A lone tryptophan sits beside a run of phenylalanines in the binding site on the acyl-coenzyme A thioesterase PaaI. The site is mostly helical, with two lysines and a glutamine adding polar groups, and the binder is a 70-residue helical minibinder. Every structure here is predicted, and every effect on binding is a computational judgment of the modelled interface, not a measurement.

Target sequence: MSSSSGIFHQTKIEAFLRFVRSPFKAFFYFAAKLPAAWLAGVRVQALSTEECTTSVPFRWLSQNPFRSTYFACLAMAGELSNGLLAMLYVQAAPRRVSMLVVHVAATFHKKAVSRTTFHCADGQRIADAIAQTISTGQPVTLVTQAEGHSDNGTPIASFIITWSFKAAAP

Starting binder: DEYEEIMEFLREDTGIDEEELKQRLAEAALVFMRENGADPEEIEAVRRAIERGDVEEFFRLFERFFERRS

The predicted pose of the binder on its target:
Amino acid sequence: MSSSSGIFHQTKIEAFLRFVRSPFKAFFYFAAKLPAAWLAGVRVQALSTEECTTSVPFRWLSQNPFRSTYFACLAMAGELSNGLLAMLYVQAAPRRVSMLVVHVAATFHKKAVSRTTFHCADGQRIADAIAQTISTGQPVTLVTQAEGHSDNGTPIASFIITWSFKAAAP
Amino acid sequence: DEYEEIMEFLREDTGIDEEELKQRLAEAALVFMRENGADPEEIEAVRRAIERGDVEEFFRLFERFFERRS
């Protein structure tokens, strides 16, 4: 079994990080690829090989009828914190790898009435899962999580996301 | 240069036709300006640059506005 992050093209990792870390370039990236999240105001706050932080505002476009952030907008931001790490490694992989969300579980702790920030620290686990599907040629399932907090640290929502990664044949 | 870098990255990542990508980016820029309080003259200048195909001017005007608002 190989779990080495050495199989990934380091130059592609660095280029992706530079691109997404630029607010101007990231704006266009999300407008082209994720227009719903872009419209809802979902933003990438930080991205490294190990972790990702995203956020979603409390605004008219992201509100539900009860004056809190629409849960689908919370889900978009939460999922993106995990999915962006997966995309980072997939685009840098030596073979084509598909990624798919097969299950989402959510727990809502408090009403979201301000900006909610989601954090995922599963980067190495995601890299290992992608390396494993490349090594074995079999689908690999991975459970990741995103923890969402308000600006003052109050827990808002937690997402548990189950991924399936599958390398294409050589 | 910066426009070319963005277009190349997005074309490789998405596989979307270049003309469609240009249209999406132009639409996104105009929506952002309207939502973030751009003066009508600013919006019109960007729109004219888009209509002329003046990519360099489009990017210069929009980036200036974007940096002020972000």

The binder meets the target with helices 1, 2 and 4. Each design is made from the best design so far and compared with it, beginning with the starting binder.

## Design 1: E63→S

Binder E63, on helix 4, lies against target F24. With serine there, the design scores level with the start, which remains the best design so far. Serine still reaches F24, so the glutamate's length and charge seem unnecessary.

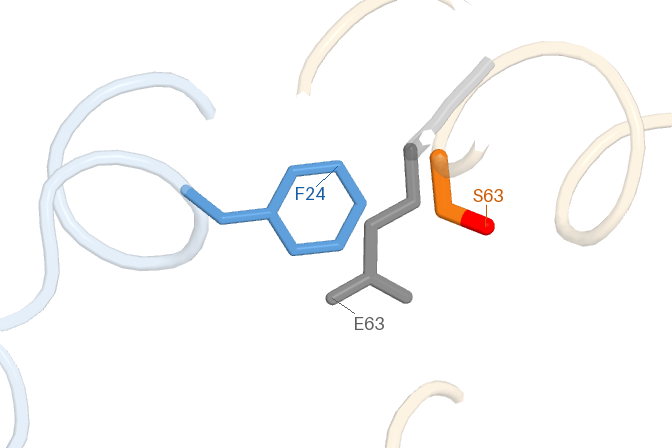
E63→S beside target F24, with the old side chain gray, the new one orange and target residues blue. Throughout, dashed lines are the polar contacts of just the one model drawn; the text follows the consensus of the predictions, so the two can differ.

## Design 2: I6→T + D13→R + F32→Y

Binder I6 nestles among target F19, F24, K25 and F28. Binder D13 forms a salt bridge with target K33, and binder F32 touches target F27. The variant is a poorer predicted binder and is dropped.

Threonine keeps only the F19 contact, arginine trades the salt bridge for a hydrogen bond to target Q91, and tyrosine stays on F27. A smaller, more polar residue among aromatic rings is a plausible cost, but the three mutations cannot be separated.

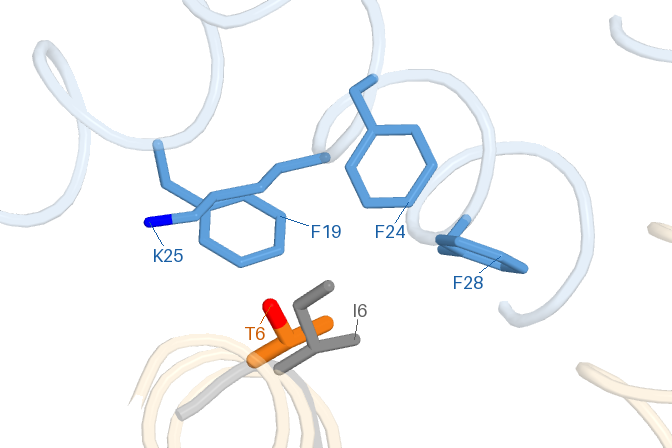
I6→T with target F19, F24, K25 and F28.

## Design 3: E63→G

This mutation removes the binder side chain that rests on target F24. Predicted binding is unchanged, and the glutamate stays. Glycine only grazes F24, but binder F59, F62 and F66 also surround that ring, which may explain the tolerance.

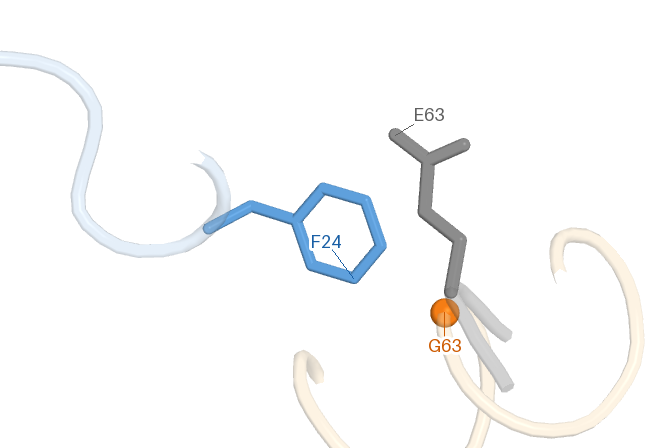
E63→G next to target F24.

## Design 4: E63→G + R68→A

Binder E63 again loses its side chain beside target F24, along with binder R68, which has no lasting contact with the target. The design scores about the same as the start and is not kept. Glycine brushes F24 and alanine makes no stable contact, so neither original side chain appears to contribute much.

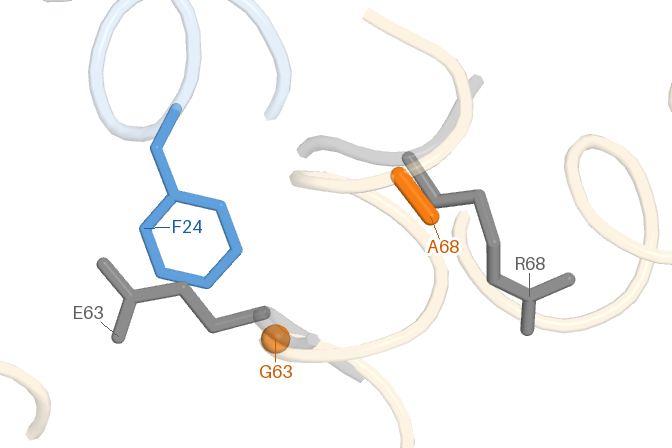
E63→G + R68→A, with target F24.

## Design 5: D13→Q

The binder aspartate that pairs with target K33 becomes a longer, neutral glutamine. The modelled interaction gets stronger, and this becomes the best design so far.

Q13 lies against target F16 and Y29 and hydrogen-bonds to target Q91, with a further backbone hydrogen bond involving K33. Binder T14 also picks up target A32, while binder E2 and I6 lose target F24 and F28, respectively. As the only mutation, glutamine earns the credit. Its neutral amide probably sits beside aromatic rings more comfortably than a carboxylate while still reaching polar partners, whereas an exposed salt bridge is often worth little.

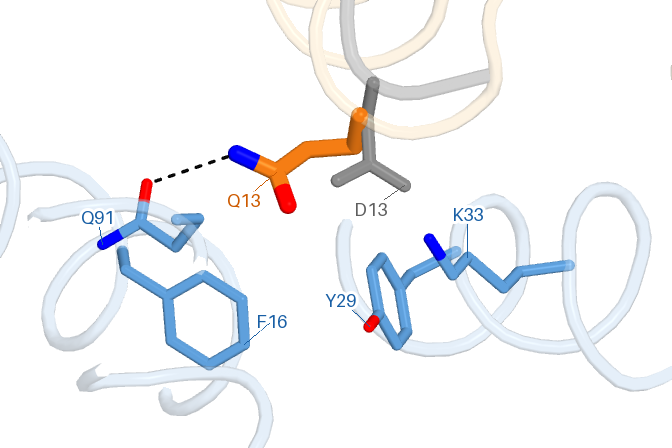
D13→Q among target F16, Y29, K33 and Q91.

## Design 6: L25→G + A28→V + F32→L

All three mutations are on binder helix 2, where L25 touches target F28, A28 sits against target F27 and W38, and F32 meets target F27. The design is expected to be a far weaker binder and is discarded.

The model cannot place it reliably, so there are no new contacts to interpret. Glycine removes a hydrophobic side chain and tends to destabilize helices, valine may crowd a tight spot, and leucine gives up a ring. Any of these could contribute.

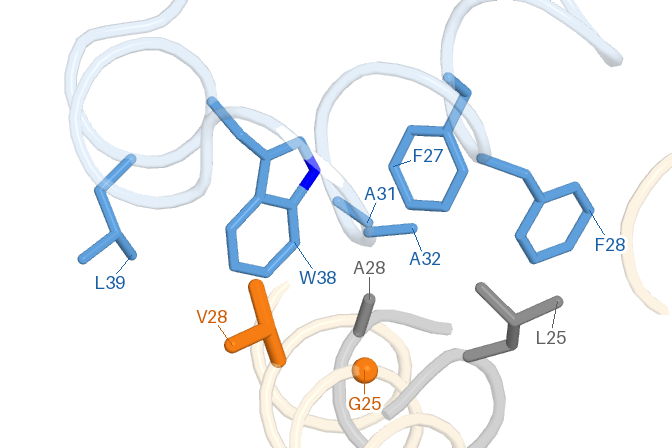
A28→V and L25→G, laid onto the earlier design's pose, with target F27, F28, A31, A32, W38 and L39.

## Design 7: F9→I + L25→I + V31→I

Binder F9 sits among target F16, F19 and Y29, while binder L25 and V31 touch target F28 and W38, respectively. This combination scores far below design 5, which stays in place.

The isoleucines at 25 and 31 keep their partners, but I9 reaches only F19. Binder Q13 also loses target F16 and its hydrogen bond to Q91. The phenyl ring may both fill the aromatic cluster and help position the glutamine, though this design does not isolate its role.

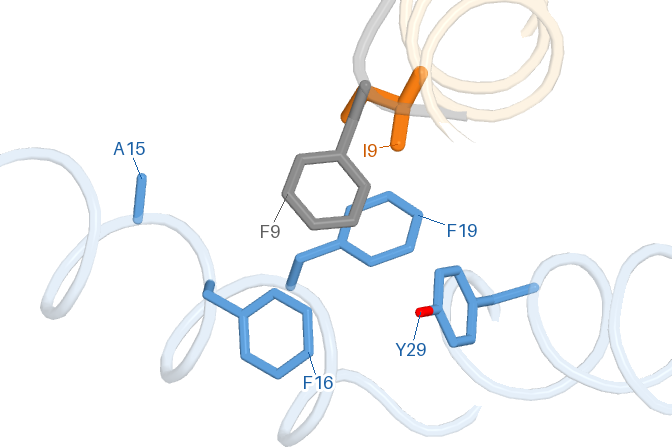
F9→I with target A15, F16, F19 and Y29.

## Design 8: R24→I + L25→M

Binder R24 hydrogen-bonds to the backbone of target A32, and its neighbour L25 contacts target F28. The new pair is predicted to bind more tightly, making this the best design so far.

I24 now makes a nonpolar contact with A32, and M25 stays on F28. Binder E2 and I6 regain target F24 and F28, while binder L10 and T14 lose target F19 and A32. Covering the alanine may be worth more than a hydrogen bond from a flexible arginine, or methionine may fit the ring better. The credit belongs to the pair.

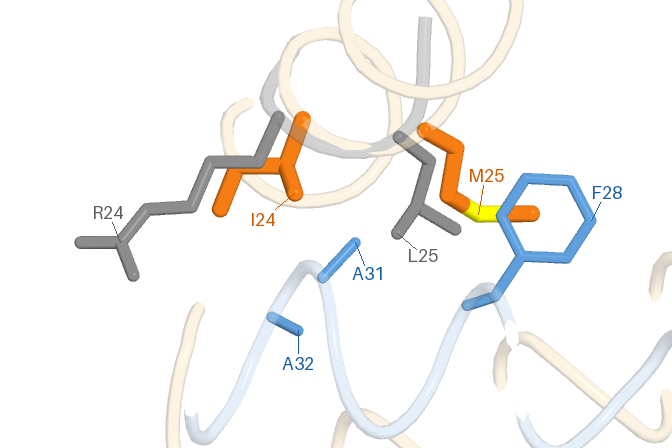
R24→I + L25→M against target F28, A31 and A32.

## Design 9: L10→V + M25→F + V31→I

Binder L10 touches target F28 and Y29, binder M25 shares F28, and binder V31 meets target W38. The result is a better predicted binder than design 8, and all three mutations are carried forward.

V10 contacts F19 and Y29 on the target, leaving F28, while binder F25 and I31 keep their predecessors' partners. A smaller residue at 10 may make room for a ring at 25, though no mutation is tested alone. I31 also appeared in design 7, which suggests that design's trouble lay at position 9 or 25.

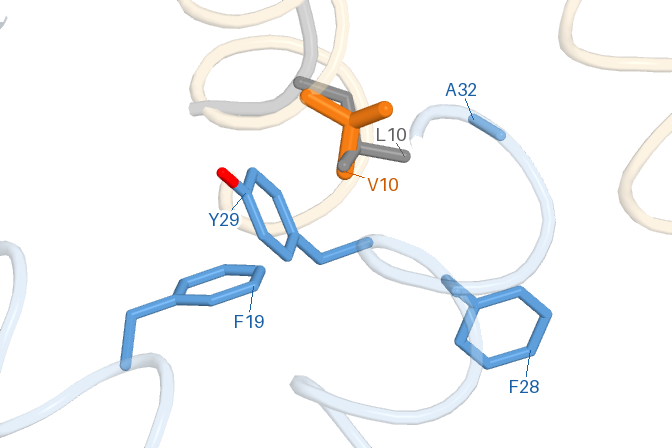
L10→V with target F19, F28, Y29 and A32.

## Design 10: I16→Y + E19→A

Binder I16, in a loop, only skims target A32, and binder E19 has no consistent partner on the target. The modelled interaction is about as strong as before, so design 9 stands. Tyrosine also just skims A32 and alanine finds no partner, suggesting both positions are peripheral.

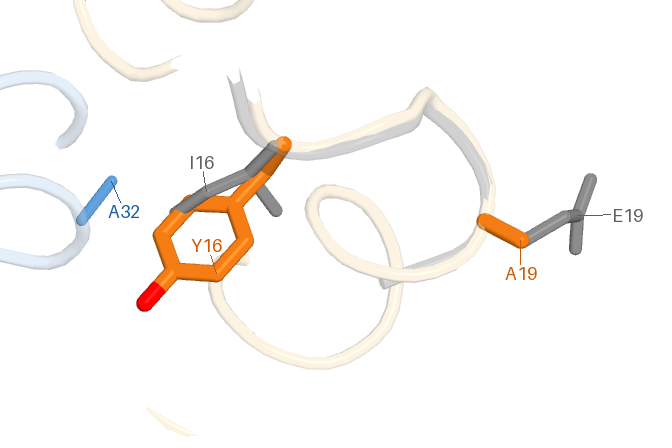
I16→Y + E19→A, with target A32.

## Design 11: F9→E + F25→I + F66→L

Three binder phenylalanines change together: F9 from among target F16, F19 and Y29, F25 from target F28, and F66 from target P23, F24 and F27. The variant is predicted to bind far more weakly and is set aside.

No trustworthy binding pose emerges. A carboxylate in an aromatic cluster should be costly, but rings are lost on all three contacting helices, so the blame cannot be assigned.

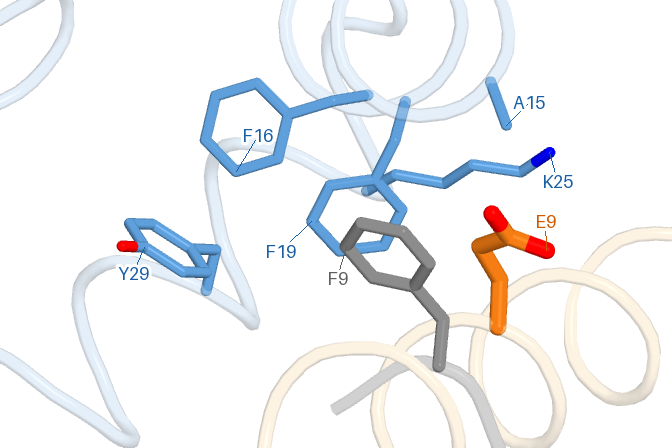
F9→E with target A15, F16, F19, K25 and Y29.

## Design 12: T14→E + E35→A

Binder T14 rests against target K33, and binder E35 against L61 in a target loop. This design scores below the best design so far and is not adopted.

Neither replacement holds a contact, so the new glutamate forms no salt bridge with K33. Binder Q13 loses target F16, Y29 and the backbone hydrogen bond involving K33, while binder V10 gains such a bond to K33. Disturbing the glutamine's contacts may be the main cost, although losing L61 could also matter.

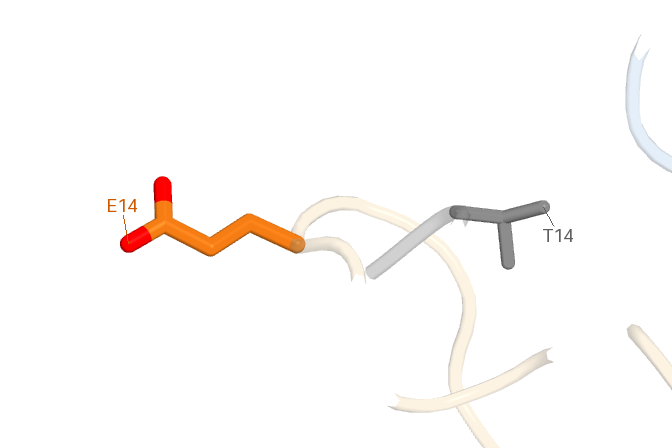
T14→E, with the old binder laid onto the new pose and no target residue close enough to draw.

## Design 13: F9→I + I24→T + I31→L

Binder F9 occupies the cluster of target F16, F19 and Y29. Binder I24 covers target A31 and A32, and binder I31 touches target W38. The variant is a much poorer predicted binder, and design 9 is retained.

The pose shifts, with T24 keeping only A32 and L31 still on W38. As in design 7, I9 holds only F19, and binder Q13 loses target F16 and the Q91 hydrogen bond. Seeing the same losses with different accompanying mutations strengthens the case against isoleucine at 9.

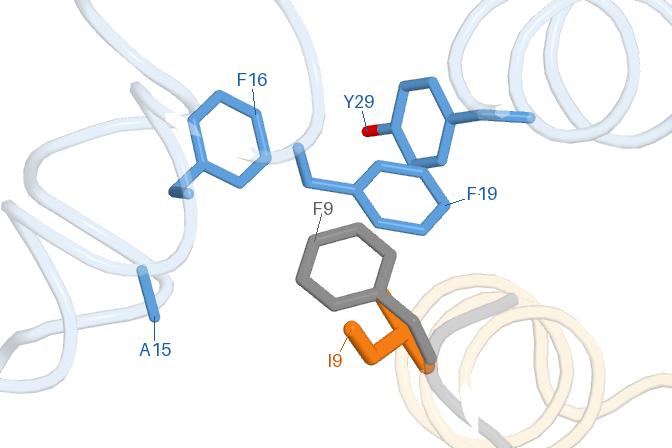
F9→I beside target A15, F16, F19 and Y29.

## Design 14: I50→V

Binder I50, on helix 3, has no regular contact with the target. Valine leaves predicted binding essentially unchanged and is not kept. It too stays off the interface, as expected for a conservative change there.

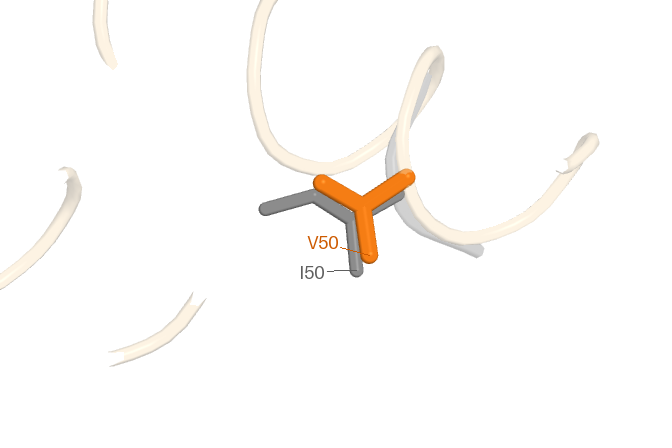
I50→V, with no target residue near enough to show.

## Design 15: Y3→A + E41→S + E63→G

Of these binder residues only E63 has a steady partner, target F24. The design scores on a par with design 9, which remains the reference. Glycine hardly reaches F24, and the other replacements stay clear. Binder E2 and E5 gain contacts with target K25, and binder F58 with target F28, without evident benefit.

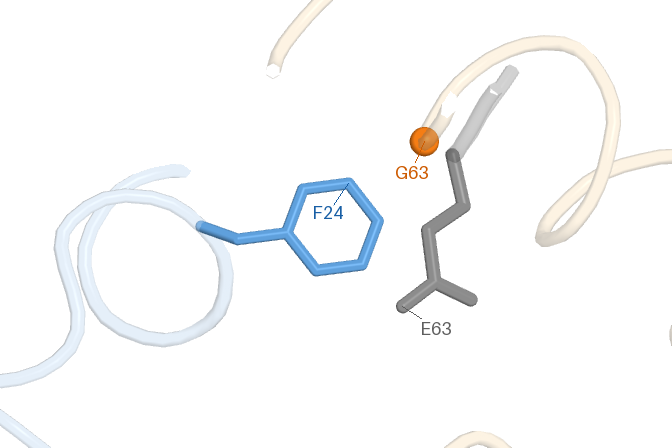
E63→G and target F24.

## Design 16: R64→K

Binder R64, on helix 4, makes no sustained target contact. With lysine, the design is expected to bind about equally well, and arginine stays. The charge is preserved and lysine finds no partner either, so the target probably senses little difference.

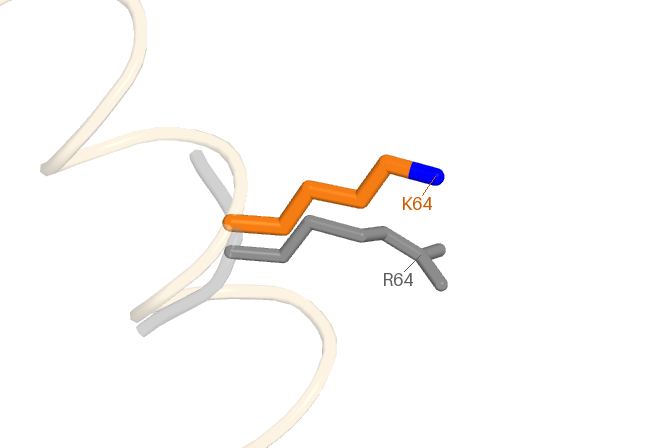
R64→K, with no target residue within drawing range.

## Design 17: R68→A

Binder R68, which does not engage the target, now changes alone. The modelled interaction holds steady, and the mutation is not taken forward. Alanine is equally uninvolved, in agreement with design 4.

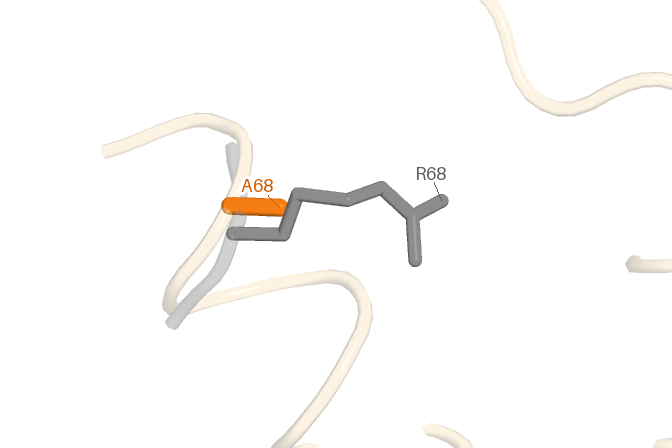
R68→A, with no target residue nearby to draw.

## Design 18: E63→G

Binder E63, still against target F24, becomes glycine by itself in design 9. The two designs score alike, so the glutamate remains. Glycine again makes only glancing contact, and binder F58 picks up target F28 as in designs 3 and 15, with no predicted gain.

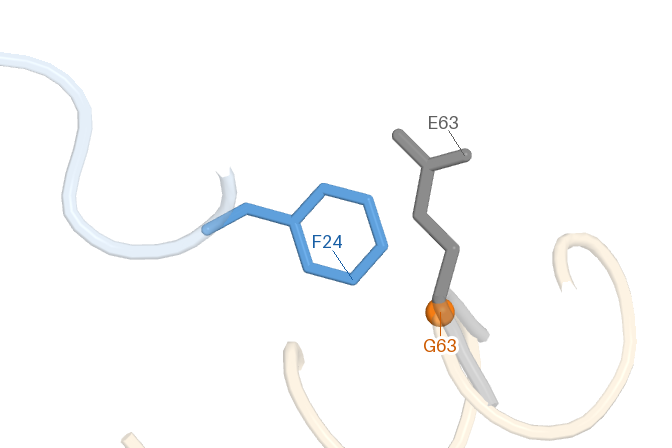
E63→G alongside target F24.

## Design 19: E19→A

Binder E19, on helix 2, has no persistent target contact. Predicted binding neither rises nor falls appreciably, and the mutation is left out. Alanine makes no contact either, consistent with design 10.

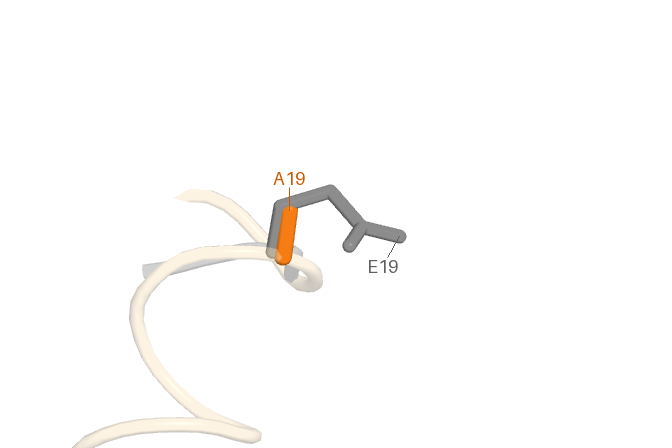
E19→A, with no target residue close enough to appear.

## The resulting binder

Design 9 is the best overall, carrying L10→V + D13→Q + R24→I + L25→F + V31→I relative to the start. It is a far better predicted binder than the starting design, and its interface is modelled with confidence.

Final binder: DEYEEIMEFVREQTGIDEEELKQIFAEAALIFMRENGADPEEIEAVRRAIERGDVEEFFRLFERFFERRS

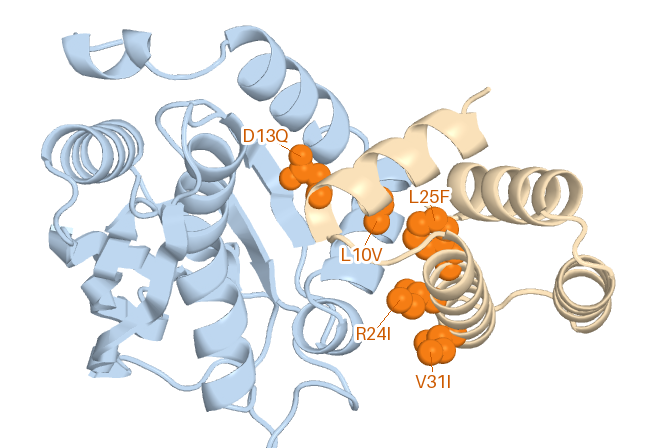
The final complex, with the target pale blue, the binder pale orange and side chains that differ from the start as orange spheres.

The predictions favor broad hydrophobic cover of the target's aromatic rings. On binder helix 1, that means I6 and V10, with phenylalanine at 9 among target F16, F19 and Y29. The clearest single preference is neutral glutamine over aspartate at binder position 13, where it both touches rings and hydrogen-bonds to target Q91.

On binder helix 2, the favored combination puts I24 over target A31 and A32, F25 on target F28, and I31 on target W38, with small A28 and aromatic F32 beside target F27. Binder F59, F62 and F66 cover the patch around target F24 from helix 4, though F59 and F62 are never varied. Binder position 63 tolerates small residues, and the changes tried at 3, 16, 19, 41, 50, 64 and 68 make little predicted difference.

The predictions argue against replacing the ring at binder position 9, putting threonine at 6, using glycine or isoleucine at 25, and pairing glutamate at 14 with alanine at 35. All these warnings come from combined mutations. The best supported is to keep F9, since every design without it scores far lower.